# Fitting an antibody to a charged patch on a DUF1931 family protein

How does an antibody grip a surface crowded with lysines, arginines and aspartates? Opposite charges sit close together, each is costly to pull away from water, and little of the surface is plainly hydrophobic. That is the problem posed by this patch of helices and loops on the target, a DUF1931 family protein from Alphaproteobacteria.

Target sequence: MEKLFRRTGDLVLDKSDLKRLEDFLHGKVGDLVIRGEANAKANNLEVIRPWDLPITKGLQETIHRFRAANADLQLTDYFSGLVGSPPSDLAIGDEAQARFPEIAGGLSFALAETFKILDPKLKNPTTQDWDRAYRVFELLL

Starting antibody Fv: VH: QVQLVQSGAEVKKPGASVKVSCKASGYTFTDYSIHWVRQAPGQGLEWMGYIDPEIGYTKYNEKFRGKATMTSDTSASTAYMELSSLRSDDTAVYYCARDDGEDWLPLYWGQGTTVTVSS VL: DIVMTQSPSTLSASVGDRVTITCKASQDIDDKLAWYQQKPGKAPKLLISDASTLQSGVPSRFSGSGSGTEFTLTISSLQPDDFATYFCQQLYGWPTTFGQGTKLEIK

Predicted structure:
């Protein structure tokens, strides 16, 4: 995890930053499931499928970067445990569930890039830096 | 035992370029970043940037962007720093340093390479 | 960029003296400060990381303290081998920057 942020964002994350990251990822995957549920219901489905999840072009691109880097980073099991199976009124299909680790990886890459864009001099994110990044993601995801 | 051995002293004319090498041994070269730091005569230290040799990523101090180019050759466990369009105020000792792999803390230093630019 | 200002620029002292060198940051850098010793014609040698963590093989007469914007390096009983130039470095932000140095000379 720390290696991902070092390579992608030139960032050092301490233990409190890692906690903030975990809360961010858990929340954003949950938000995708809520929207996926709405999409599945709109199509009279009883199961959330992978294409019900609203993945933006930008997130698709960071998911690809995560896949390419994950052979070295080996974060899939970590993300699986972290995001688990978010609550939903509909069943989450096996194929949709299987995407959550890579979605979390993609979100992690997107977050690291966002910190760098907001402040190229940033190395040690403060509470204010996290709040700024959260507000960007609240506007777009 | 970690060791960084740099190329020898260079004397150049203004407008030329120079490429300094930094050969690493005693560790897995791709596991740590290599930093470049300059020291003008009688002056302090100035961080120029680093290279992550595993992925070829470079970060420059903006002061040196366009002046310095950092590269590496993984098969030779060697980092390089090239200075272009040399001027007399580029006269300095140039150090390479391996960091700690965590906080970008320069930990093991090369012996330095003196570059002298004179007409 | 974060500016690191050292004081004094030059310090004259005798063997056995207790000396203190100060480094001030232009902004809060937490404890992300390192101290280096450099002898003429040699590369810098890391003494202290994270403001106060003594590096392996560095004599215990060296100590560091401080956080935020003001930091000190202390040599409790100066030895002949300690006459050198000392630099601080902040590792809080990009670019990482060094102080201008303090030359410790024999009196």
């Amino acid at each position: 995890m720390e290696k991902l942020f070092r390579r992608t964002g030139d960032l050092v994350l301490d233990k409190s930053d890692l906690k903030r990251l975990e809360d961010f990822l858990h929340g954003k995957v949950g938000d995708l499931v809520i929207r996926g549920e709405a999409n599945a219901k709109a199509n009279n489905l009883e199961v959330i499928r992978p294409w019900d999840l609203p993945i933006t072009k930008g997130l698709q691109e960071t998911i690809h970067r995560f896949r390419a880097a994950n052979a070295d980073l080996q974060l899939t099991d970590y993300f699986s445990g972290l995001v688990g199976s978010p609550p939903s009124d509909l069943a989450i299909g096996d194929e949709a569930q299987a995407r959550f680790p890579e979605i979390a990886g993609g979100l992690s890459f997107a977050l690291a890039e966002t910190f760098k864009i907001l402040d190229p001099k940033l190395k040690n994110p403060t509470t204010q830096d996290w709040d700024r990044a959260y507000r960007v993601f609240e506007l777009l995801l | 035992q970690v060791q960084l051995v740099q190329s020898g002293a260079e004397v150049k004319k203004p407008g030329a370029s120079v490429k300094v090498s930094c050969k690493a041994s005693g560790y897995t070269f791709t596991d740590y970043s290599i930093h470049w730091v300059r020291q003008a005569p009688g002056q302090g230290l100035e961080w120029m940037g680093y290279i992550d040799p595993e992925i070829g990523y470079t970060k420059y101090n903006e002061k040196f962007r366009g002046k310095a180019t950092m590269t590496s050759d993984t098969s030779a466990s060697t980092a390089y720093m090239e200075l272009s369009s040399l001027r007399s105020d580029d006269t300095a000792v140039y150090y390479c340093a391996r960091d700690d792999g965590e906080d970008w803390l320069p930990l093991y230093w090369g012996q330095g390479t003196t570059v002298t630019v004179s007409s | 960029d974060i500016v690191m200002t050292q004081s004094p620029s030059t310090l004259s002292a005798s063997v056995g003296d207790r000396v203190t060198i100060t480094c001030k940051a232009s902004q809060d850098i937490d404890d992300k400060l390192a101290w280096y010793q450099q002898k003429p014609g040699k590369a810098p040698k890391l003494l202290i990381s994270d403001a106060s963590t003594l590096q392996s093989g560095v004599p215990s007469r060296f100590s560091g303290s401080g956080s935020g914007t003001e930091f000190t390096l202390t040599i409790s009983s100066l030895q002949p081998d300690d006459f050198a130039t000392y630099f601080c470095q902040q590792l809080y932000g990009w670019p990482t920057t060094f102080g201008q140095g303090t030359k410790l000379e024999i009196k």

Antibody residues are marked HC (heavy chain) or LC (light chain) and numbered sequentially along each chain, while unmarked residues belong to the target. Every structure here, and every gain, loss or tie, is computed rather than measured.

In the starting model, CDR-H2 meets the target's R7 and D10. CDR-H3 reaches between R6 and K123, and CDR-L3 follows the loop from K121 to N124.

## CDR-H3 and CDR-L3 at the center

What happens when HC E102D and LC G93D are made together? The pair is expected to hurt, so the starting design stays. Beforehand, HC E102 hydrogen-bonds to R6 through its backbone, and LC G93 only grazes K121 and K123. Neither new aspartate can be placed reliably, so their contacts cannot explain the result. An acid beside lysines might look attractive, but replacing glycine also adds bulk and restricts the backbone. This trial cannot assign blame to either mutation.

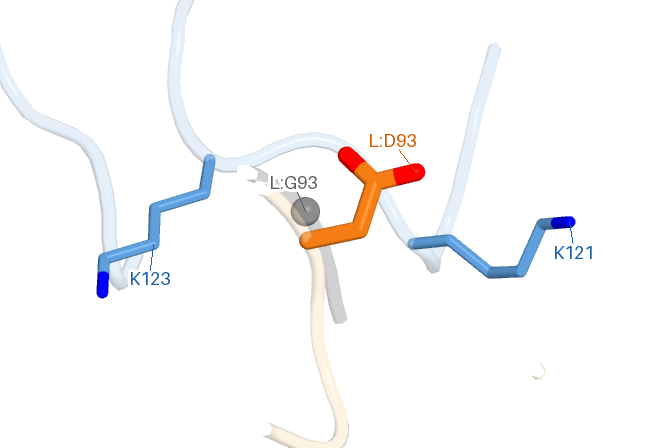
LC G93D is shown near target K121 and K123, with the old residue in gray, the new side chain in orange and target residues in blue. These views use one predicted model apiece and draw its polar contacts as dashes; the description keeps to bonds found in a majority of the models.

How does HC W104F fare? It is expected to help greatly, and it becomes the best design so far. The tryptophan lies against R6, D10, L11, V12 and K123, and phenylalanine keeps all of these except L11. Elsewhere, the backbone of LC L91 gains a hydrogen bond to N124, while HC E54 loses a salt bridge to K3. The smaller ring plausibly fits more easily between V12 and the long side chains of R6 and K123, letting the neighboring loops settle.

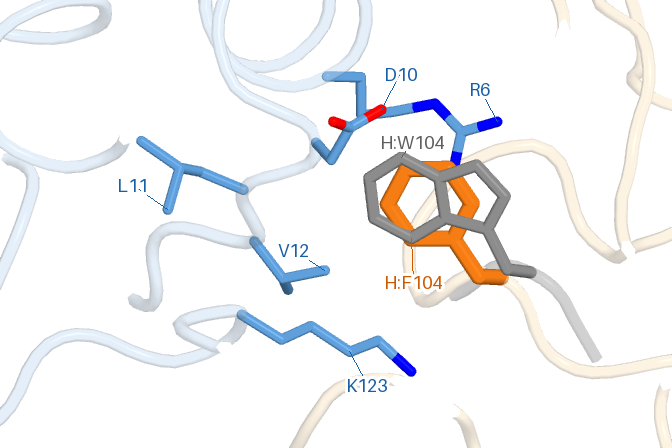
HC W104F is shown among target R6, D10, L11, V12 and K123.

## CDR-H2 and the neighboring loops

What does HC E54N do in CDR-H2? This mutation is expected to hurt, and it is dropped. The glutamate rests against R7 but also lies near the like charge of D72. Asparagine still touches R7 and hydrogen-bonds to D72, which looks tidier. However, it gives up a negative charge beside the arginine, and across the interface LC L91 and LC Y92 lose contacts with N124. Attraction to R7 may matter more here than repulsion from D72.

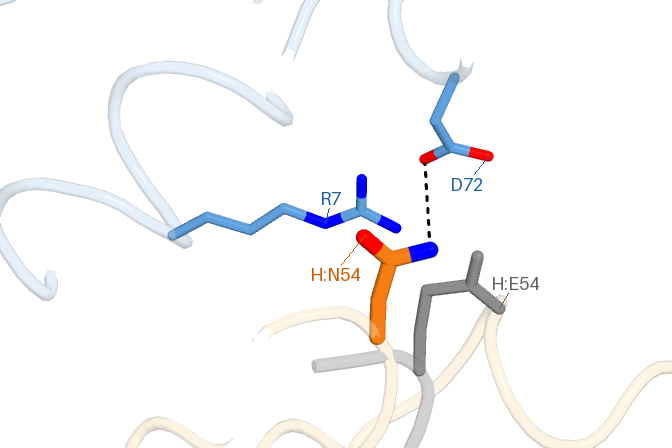
HC E54N is shown with target R7 and D72.

And if HC F104Y is combined with LC Y92R? Together they are expected to hurt, so neither is kept. Tyrosine at HC 104 retains the packing against R6, V12 and K123 but loses D10. At LC 92, where tyrosine lay against N124 and bonded to it through the backbone, arginine forms salt bridges with D119 and D129, touches L122 and pairs its backbone with those of K123 and N124. CDR-L1 gains contacts too, but HC D52 and HC E54 both lose their hold on R7. One reading is that the light chain gains at the heavy chain's expense, though the two mutations are not separated here.

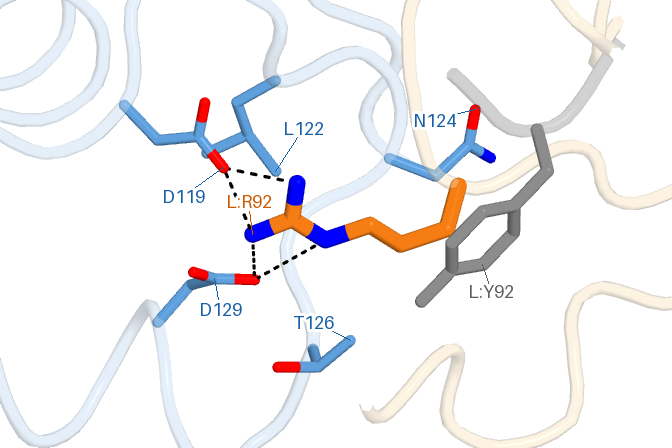
LC Y92R is shown with target D119, L122, N124, T126 and D129.

What comes of trading a ring for a charge with HC Y57K? The trade is expected to help, and it joins HC W104F in the best design so far. Tyrosine touches D10 and hydrogen-bonds to it. Lysine instead forms a salt bridge with D10, lies along R7 and donates a hydrogen bond to the R7 backbone. A flexible cation seems well suited to a spot that offers both a carboxylate and a backbone carbonyl. That apparently outweighs the nearby positive charge of K116 and the loss of packing between LC Y92 and N124.

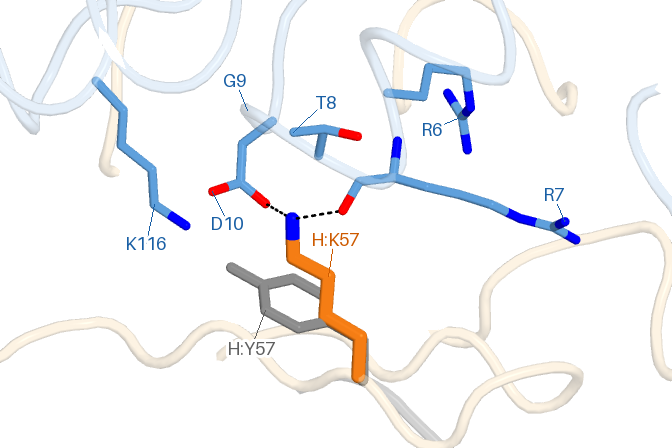
HC Y57K is shown beside the target stretch from R6 to D10, along with K116.

## CDR-L3 and CDR-H2 on either flank

How do LC G93R and LC T96F perform as a pair? They are expected to help, and both are carried forward. Where glycine made only glancing contact, arginine forms a salt bridge with D119 and lies against K121. Threonine had no lasting contact with the target, whereas phenylalanine packs against K123. LC Y92 also regains its packing on N124, although CDR-H3 loses polar contacts with R6 and LC L91 loses its bond to N124. Both new side chains plausibly improve the fit to this lysine-rich loop, but neither can be credited alone.

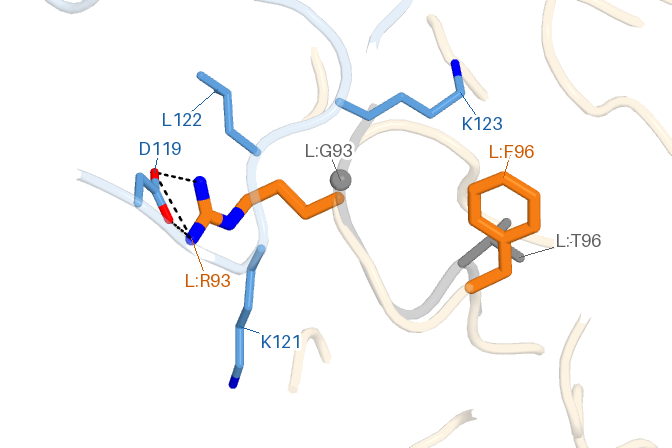
LC G93R and LC T96F are shown with target D119, K121, L122 and K123.

What about exchanging one cation for another with HC K57R? No real change is expected, so lysine stays. Arginine reproduces the salt bridge with D10, the packing on R7 and the hydrogen bond to the R7 backbone, and it sits near the like charge of K116. Added contacts from HC Y50 to D10 and from HC D103 to K123 bring no net benefit. Either long, positive side chain appears to serve.

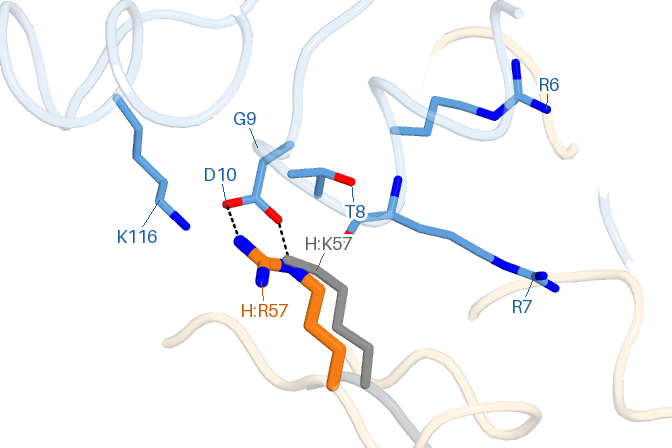
HC K57R is shown with target R6 through D10 and K116.

What does LC Y92R do on its own? It is expected neither to help nor to hurt, and tyrosine is retained. Arginine lies against N124 as the ring does and adds a hydrogen bond to that residue's backbone, while HC D103 gains a salt bridge with K123. The earlier bridges from LC R92 to D119 and D129 do not appear. This result casts suspicion on HC F104Y in the earlier pair, but only tentatively, because the surrounding design has changed.

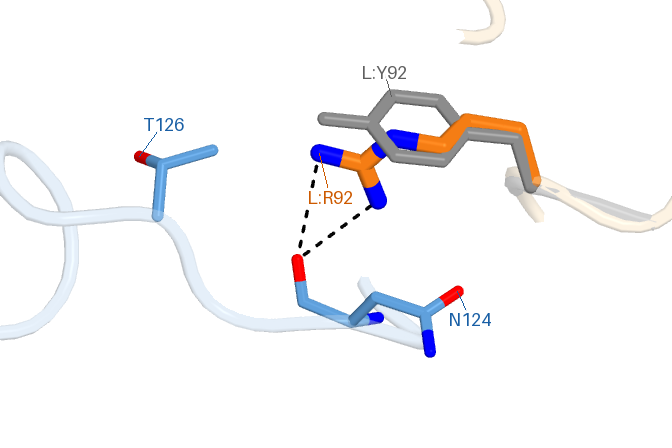
LC Y92R is shown next to target N124 and T126.

## The heavy chain's acidic residues

Does shortening the acid with HC E54D matter? The expected effect is neutral, and glutamate stays. In this design, either acid packs against R7 and forms a salt bridge with it while remaining near D72, although aspartate no longer touches D72. Set beside the asparagine result, this suggests that charge matters more than length at this position.

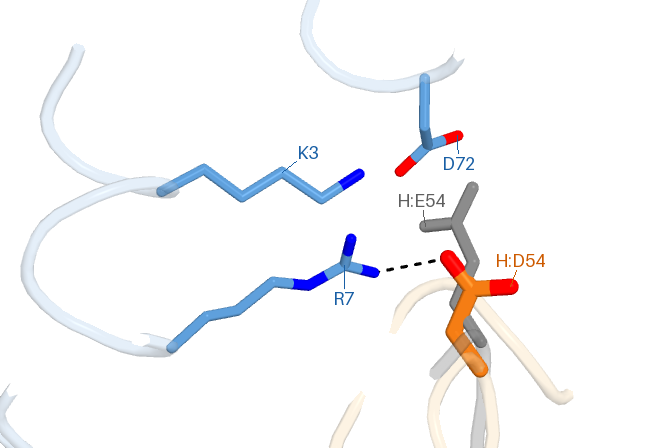
HC E54D is shown with target K3, R7 and D72.

How does HC E102D behave alone? It is expected to make little difference and is not adopted. Both acids merely brush R6 and V12, so there is little to gain or lose. That points toward LC G93D as the liability in the first trial, although HC E102 then had a backbone bond to R6 that it now lacks.

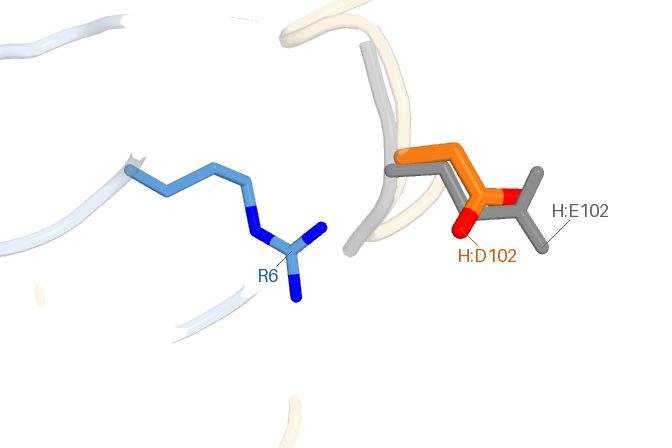
HC E102D is shown near target R6.

What follows from pairing HC D103N with LC Y92R? The combination is expected to leave things about level, so the best design so far stands. The backbone hydrogen bond from HC D103 to K123 disappears, leaving asparagine in faint contact with V12 and K123. LC R92 again packs on N124 and bonds to its backbone. A small loss and a small gain may cancel, or both may be unimportant.

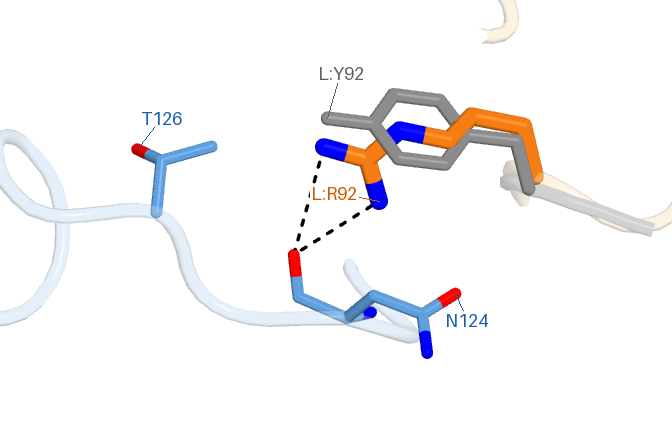
LC Y92R, from the paired trial, is shown with target N124 and T126.

What if the charge is reversed with HC E102K? Neither help nor harm is expected, and glutamate remains. Lysine, like the acids, only skims R6 and V12. A cation near an arginine might seem risky, but this side chain probably stays exposed enough for water to screen its charge.

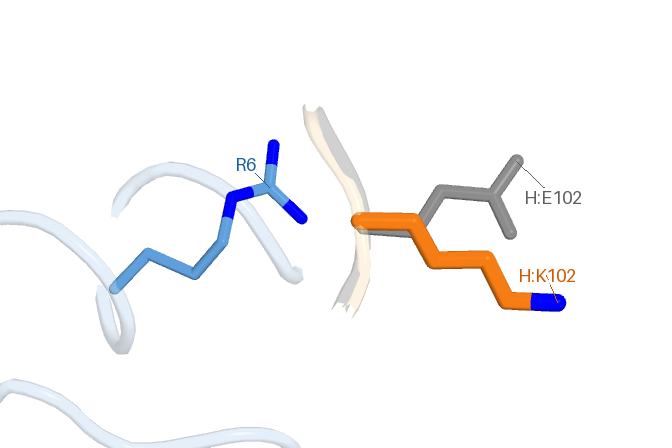
HC E102K is shown near target R6.

## The light chain around N124

What does LC K32Y bring to CDR-L1? The expected result is a tie, so lysine is kept. Lysine hardly reaches N124, whereas tyrosine packs against it. At the same time LC Y92 loses its own packing there, so one ring seems simply to take over from another.

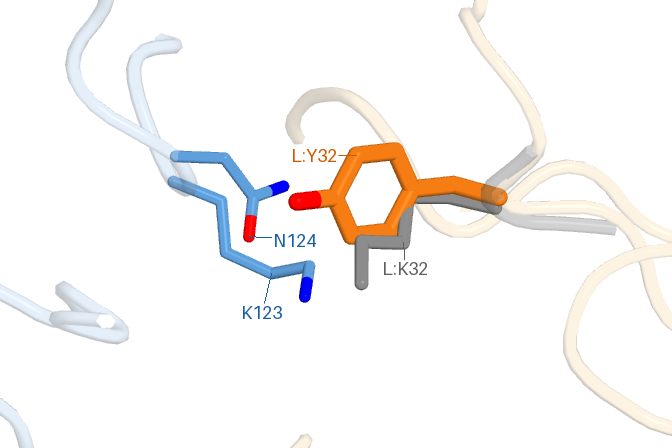
LC K32Y is shown with target K123 and N124.

How does the design respond to LC Y92K? It is expected to fare about the same, and the mutation is left out. Lysine gives up the tyrosine's packing on N124 and makes only light contact with K123, N124 and T126. HC F104 also loses touch with K123. In return, HC D103 gains a salt bridge with K123 and a hydrogen bond to N124, and HC E54 bridges to K3. These shifts may offset one another.

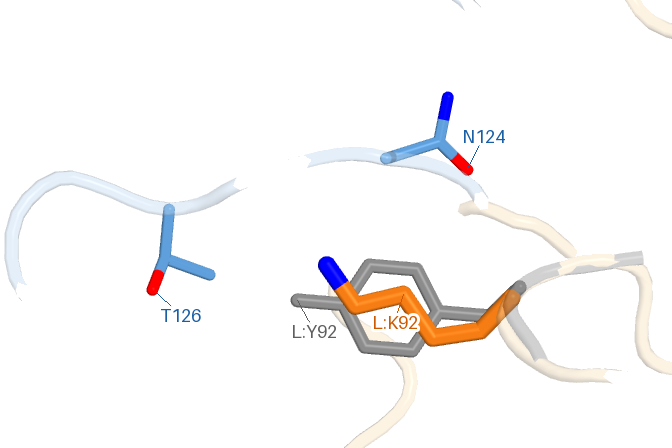
LC Y92K is shown beside target N124 and T126.

## The whole interface

The best design overall carries HC W104F, HC Y57K, LC G93R and LC T96F. Together they are expected to help greatly relative to the start, and the interface is modelled with confidence.

Final sequence: VH: QVQLVQSGAEVKKPGASVKVSCKASGYTFTDYSIHWVRQAPGQGLEWMGYIDPEIGKTKYNEKFRGKATMTSDTSASTAYMELSSLRSDDTAVYYCARDDGEDFLPLYWGQGTTVTVSS VL: DIVMTQSPSTLSASVGDRVTITCKASQDIDDKLAWYQQKPGKAPKLLISDASTLQSGVPSRFSGSGSGTEFTLTISSLQPDDFATYFCQQLYRWPFTFGQGTKLEIK

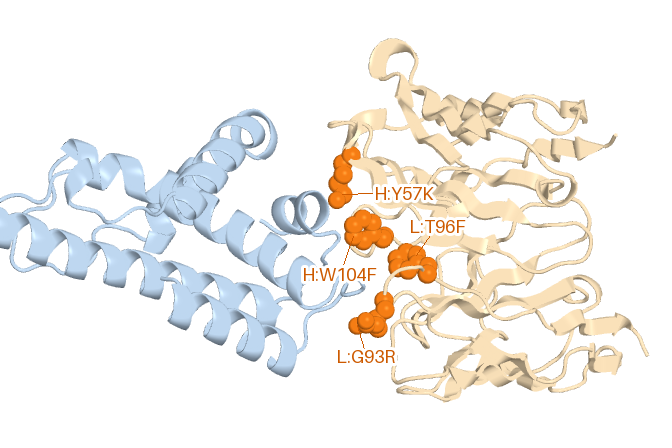
The final complex is shown with the target in pale blue, the antibody in pale orange and the side chains that differ from the start as orange spheres.

At the center, the predictions favor phenylalanine over tryptophan at HC 104, among R6, D10, V12 and K123. In CDR-H2, they favor an acid of either length at HC 54 facing R7, and lysine or arginine at HC 57 facing D10. In CDR-L3, they favor arginine at LC 93 together with phenylalanine at LC 96, engaging D119, K121 and K123. HC Y50, HC D52, HC I55, HC K59, LC D1, LC L91 and LC W94 also support the modelled interface, though no trial varies them.

The predictions argue against replacing the HC 54 acid with asparagine and, less certainly, against aspartate at LC 93 or tyrosine at HC 104. HC 102, HC 103, LC 32 and LC 92 tolerate the mutations tried on the best design but offer no gain, even where a new contact appears.